The target is an IrrE N-terminal-like domain-containing protein from Bacillota, or possibly one domain of it. Its binding site is made mostly of helices and loops, with aromatic and aliphatic side chains lying among charged ones.

Target sequence: MNCNKAAPMSRKQIRRLIRYIKKQAGLENELYFPIIPFVENVLPLMFEDYQFEVVPIEEMGKKHGETFPNSNTIKIREDIYLRAVKGEGRDRMTIAHEVGHFFLHEKDSISLCRLAPGEKLKPFEDPEWQANAFGGELLASSYLIRNLSKNEVMNKCGVTFEAASIQVDHCMDEIF

The starting design, a 65-residue minibinder: MPGGLTPEEAVEYLEKAVERLEPHAVGGVAKRLFKLLKRTDPKKFPKRFKPYAEFLFELVDIFLN

Every structure and outcome here is computed, not measured. Each variant is built on the running best, initially the starting design, and compared with it. Swaps always refer to the binder.

The variant p.Ala25Trp ranks worse. Ala25 sits in a binder loop against the target's Met9, and with tryptophan there, the binder cannot be placed reliably. The large indole may simply not fit.

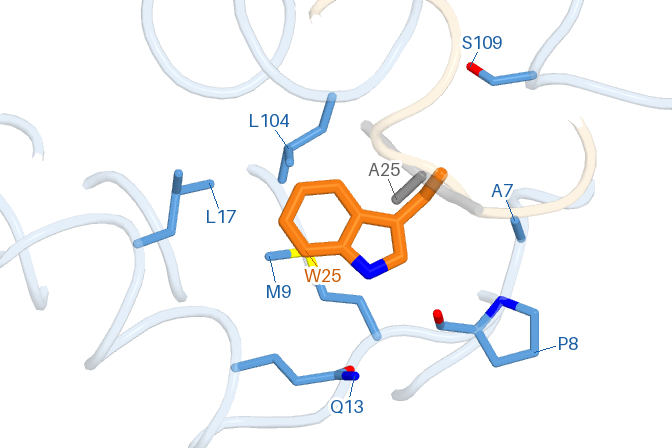
The p.Ala25Trp swap laid onto the earlier pose, with the old side chain in gray, the new in orange and target residues including Met9 and Leu104 in blue. Only one of the repeated predictions is pictured each time, with dashes for its possible hydrogen bonds; the description keeps to bonds found in a majority of the models.

In helix 3, p.Tyr52Arg + p.Glu58Trp scores below the start. Tyr52 originally grazes target Met46 and Glu48, while Glu58 rests against target Tyr20. The new binding mode is uncertain, and neither swap can be blamed alone.

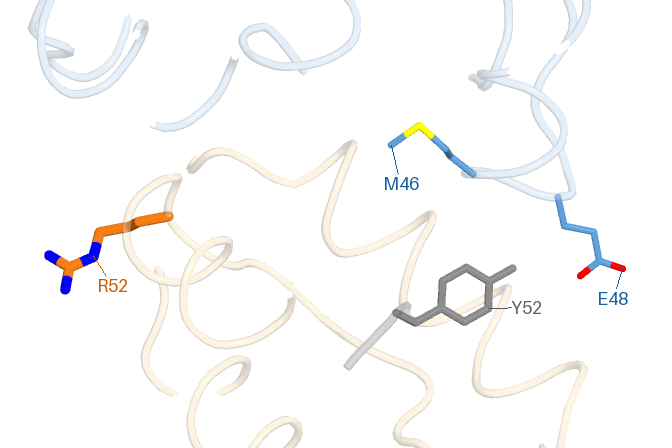
The p.Tyr52Arg swap laid onto the earlier pose, with target Met46 and Glu48.

The swap p.Ile62Asp is predicted to be deleterious. Ile62, in helix 3, lies against target Gln13 and Arg16. Aspartate might seem a natural partner for that arginine, but no dependable complex emerges, suggesting that nonpolar contact matters more here than charge.

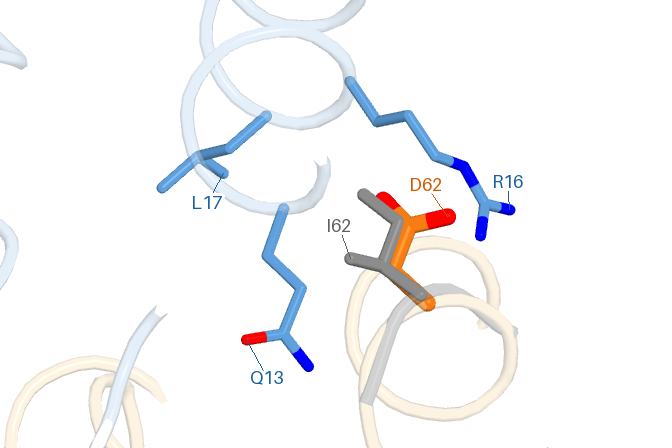
The p.Ile62Asp swap laid onto the earlier pose, with target Gln13, Arg16 and Leu17.

Next, p.Phe55Leu + p.Glu58Val ranks worse. Phe55 reaches from helix 3 to target Leu17, Tyr20, Met46 and Phe103, sharing Tyr20 with the binder's Glu58. Leucine probably fills this hydrophobic patch less well, though the variant's placement is doubtful and the valine may contribute.

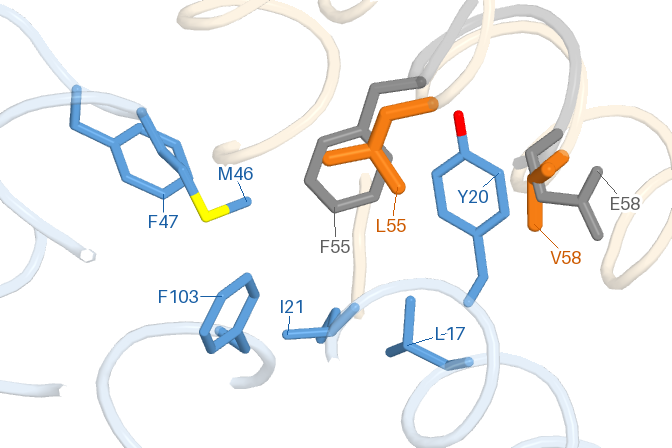
The p.Phe55Leu + p.Glu58Val pair, with target residues including Leu17, Tyr20 and Phe103.

Back in the loop, p.Ala25Pro ranks far better. Where alanine meets only target Met9, proline also reaches Ala7 and Leu104, and the binder's Arg32 gains packing against target Asn72. The compact ring plausibly adds nonpolar surface and stiffens the loop without tryptophan's bulk. This variant becomes the running best.

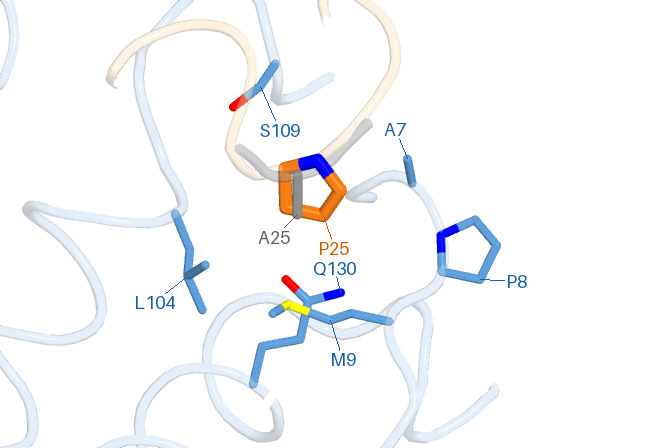
The p.Ala25Pro swap, with target residues including Ala7, Met9 and Leu104.

With Pro25 in place, p.Glu58Val + p.Asp61Tyr scores far below the running best. Valine keeps the contact with target Tyr20. Tyrosine lies along target Arg16 and hydrogen-bonds to it, but gives up aspartate's salt bridge. Losing that charge pair is a likely cost, although the swaps are not tested separately.

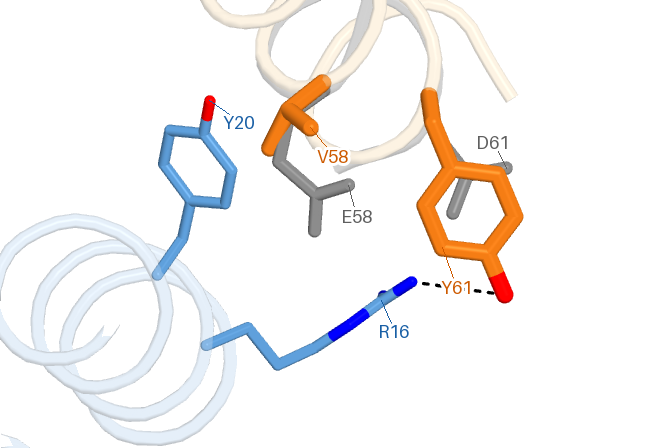
The p.Glu58Val + p.Asp61Tyr pair, with target Arg16 and Tyr20.

The variant p.Ile62Trp is predicted to be strongly deleterious. In the running best, Ile62 nestles among target Gln13, Arg16 and Leu17; with tryptophan, the complex is poorly defined. Since aspartate also loses here, both size and nonpolar character seem to matter.

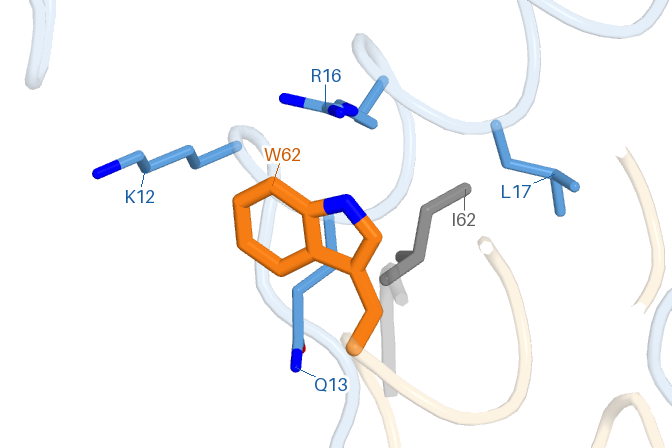
The p.Ile62Trp swap, with target Lys12, Gln13, Arg16 and Leu17.

One turn back along helix 3, p.Leu59Val ranks far worse. Leu59 only brushes target Leu17, and the variant cannot be positioned with confidence, so contacts do not explain the drop. The shorter, beta-branched valine may disturb the binder's own helix or core.

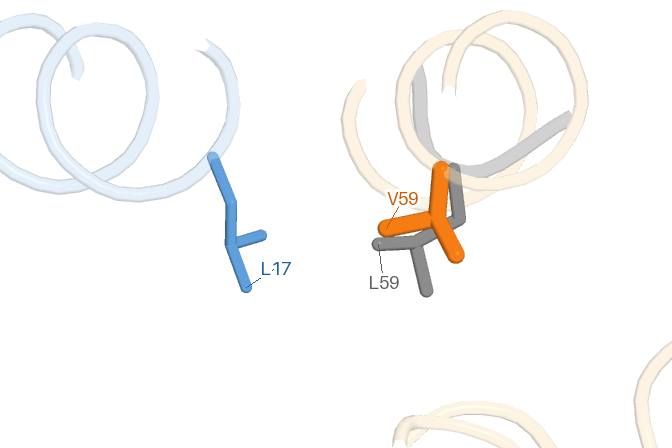
The p.Leu59Val swap beside target Leu17.

The swap p.Phe63Tyr scores far below the running best. Phe63, late in helix 3, leans on target Met9 and Gln13. Adding just a hydroxyl leaves the binding mode unresolved, perhaps because that polar group lacks room or a hydrogen-bond partner.

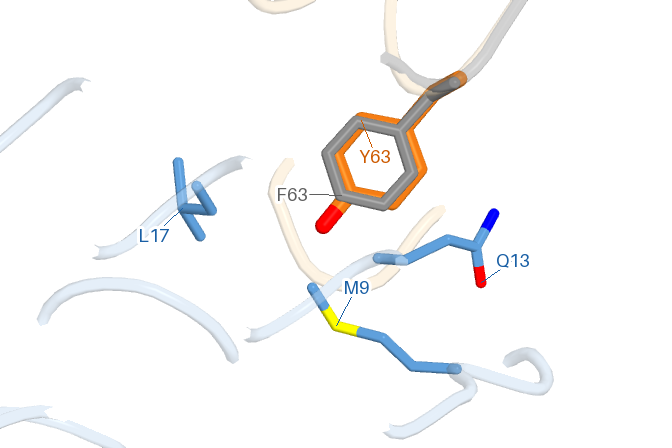
The p.Phe63Tyr swap, with target Met9, Gln13 and Leu17.

The pair p.Pro23Leu + p.Ile62Asn is predicted to be strongly deleterious. The binder's loop residue Pro23 only skims target Ala7, whereas Ile62 engages target Gln13, Arg16 and Leu17. No trustworthy new contacts can be read. A penalty for polar asparagine would fit the other results at 62, but removing the proline could matter too.

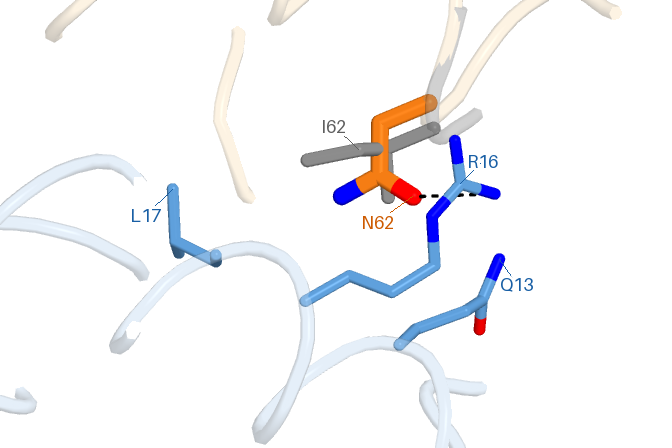
The p.Ile62Asn swap, with target Gln13, Arg16 and Leu17.

The variant p.Gly28Arg + p.Asp61Trp ranks far worse. Gly28, in helix 2, makes a backbone hydrogen bond to target Glu106, and Asp61 pairs with target Arg16. The new arrangement is uncertain: arginine may crowd a close backbone approach, and tryptophan cannot form the salt bridge.

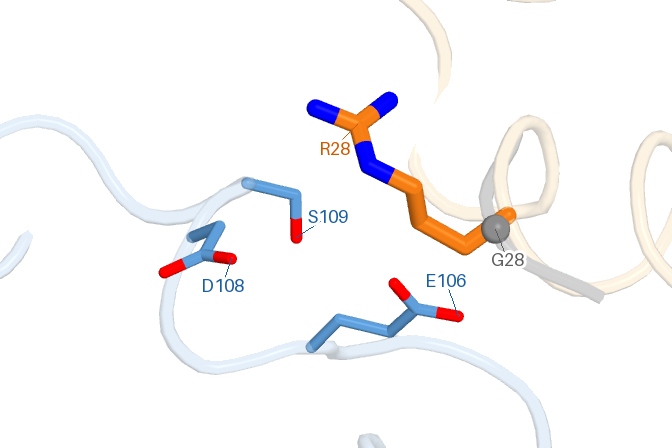
The p.Gly28Arg swap, with target Glu106, Asp108 and Ser109.

Next, p.Arg39His + p.Glu58Met scores below the running best. Methionine keeps target Tyr20 and adds Leu17. In helix 2, however, histidine loses arginine's salt bridge to target Glu48 and finds no lasting partner. Being shorter and mostly uncharged, it may cost more than methionine returns.

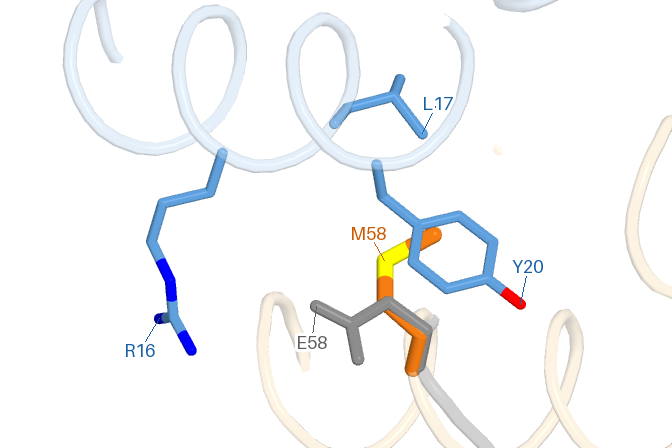
The p.Glu58Met swap, with target Arg16, Leu17 and Tyr20.

On its own, p.Glu58Ala is predicted to be neutral. Alanine still touches target Tyr20, so glutamate's charge and length appear dispensable. The running best keeps Glu58.

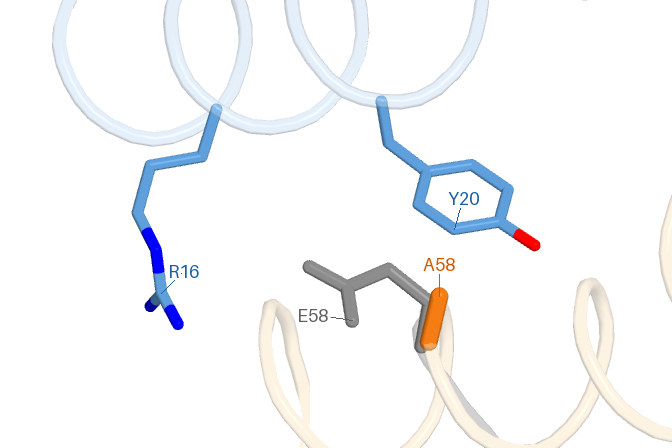
The p.Glu58Ala swap, with target Arg16 and Tyr20.

The double charge reversal p.Arg32Glu + p.Glu58Arg ranks far worse. From helix 2, Arg32 hydrogen-bonds to target Asn72 and the backbone of target Pro69, while Glu58 meets target Tyr20. The variant has no reliable placement. Glutamate cannot replace arginine as a hydrogen-bond donor, a plausible cause, though the new Arg58 might also repel target Arg16.

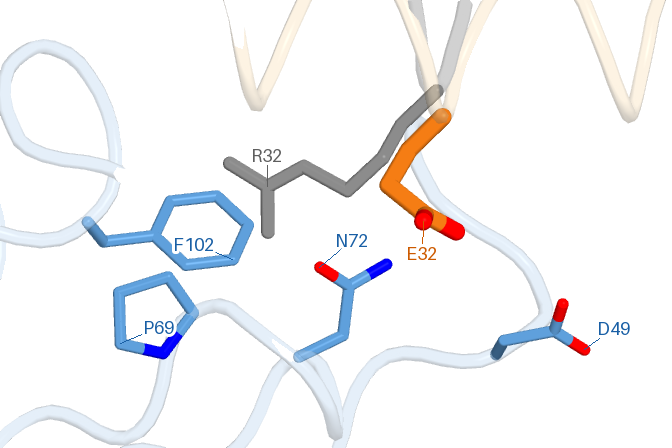
The p.Arg32Glu swap, with target Asp49, Pro69, Asn72 and Phe102.

The pair p.Glu22Ala + p.Glu54Asp is predicted to be beneficial. Position 22, in helix 1, has no persistent target contact before or after. In helix 3, Glu54 only grazes target Tyr20 and Gln24, whereas Asp54 makes a backbone hydrogen bond with Tyr20. That bond may help, but neither swap is isolated. Both carry forward into the running best.

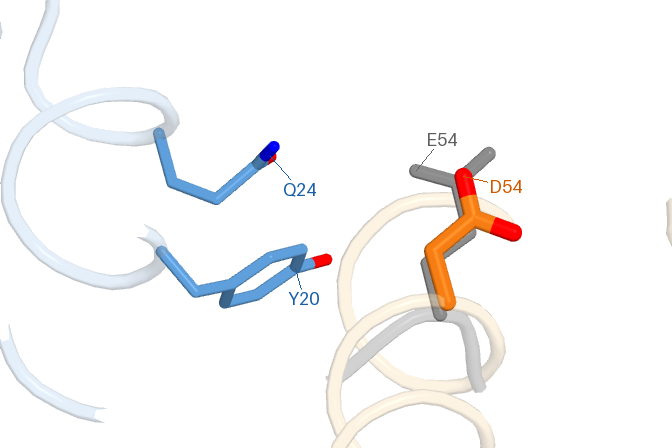
The p.Glu54Asp swap, with target Tyr20 and Gln24.

On this background, p.Glu58Phe ranks about the same. Phenylalanine extends the contact from target Tyr20 to Arg16 and Leu17, but the binder's Ile62 loses its packing against target Gln13 and Leu17. Gain and loss may cancel, and Glu58 stays.

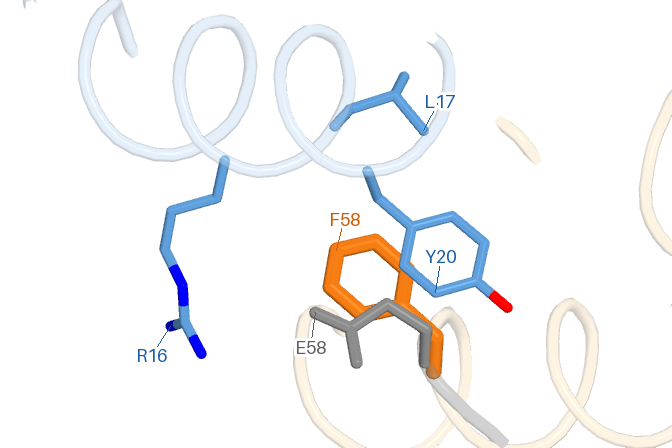
The p.Glu58Phe swap, with target Arg16, Leu17 and Tyr20.

In helix 2, p.Val29Phe scores above the running best. Valine touches target Phe47 and Phe103; phenylalanine adds Phe102, probably filling this aromatic cluster more fully. The binder's Arg32 shifts its packing from target Asn72 and Phe102 to Pro69, Leu36 gains target Asp49, and Phe55 gains target Ile21. The swap is kept, despite a lost salt bridge between binder Lys31 and target Asp108.

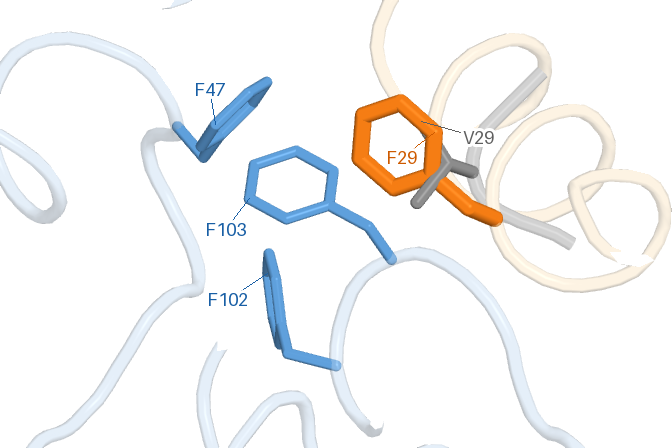
The p.Val29Phe swap, with target Phe47, Phe102 and Phe103.

The best design overall carries p.Glu22Ala + p.Ala25Pro + p.Val29Phe + p.Glu54Asp. It ranks far better than the start, and its interface is predicted with confidence.

Its sequence: MPGGLTPEEAVEYLEKAVERLAPHPVGGFAKRLFKLLKRTDPKKFPKRFKPYADFLFELVDIFLN

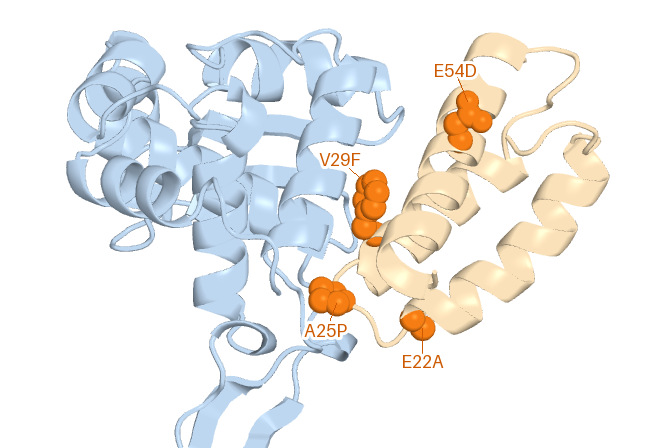
The whole final complex, with the target pale blue, the binder pale orange and side chains that differ from the start as orange spheres.

Against this target, the predictions favor nonpolar side chains sized to their patch. Binder position 25 prefers compact proline against target Ala7, Met9 and Leu104. Phenylalanines at 29 and 55 cover the target's Phe47 and Phe103, with Phe55 extending to target Leu17, Tyr20 and Ile21. Further along helix 3, Leu59, Ile62 and Phe63 outrank every replacement tried.

Around that core, the predictions favor keeping the binder's polar partners: Arg32 for target Asn72 and Glu106, Arg39 for target Glu48, and Asp61 for target Arg16. That evidence comes from paired swaps, as does the case for Asp54 with Ala22. Position 58 accepts alanine or phenylalanine without gain. The changes to avoid are tryptophan at 25 or 62, a polar residue at 62, valine at 59, tyrosine at 63 and, probably, removing the charge at 32, 39 or 61.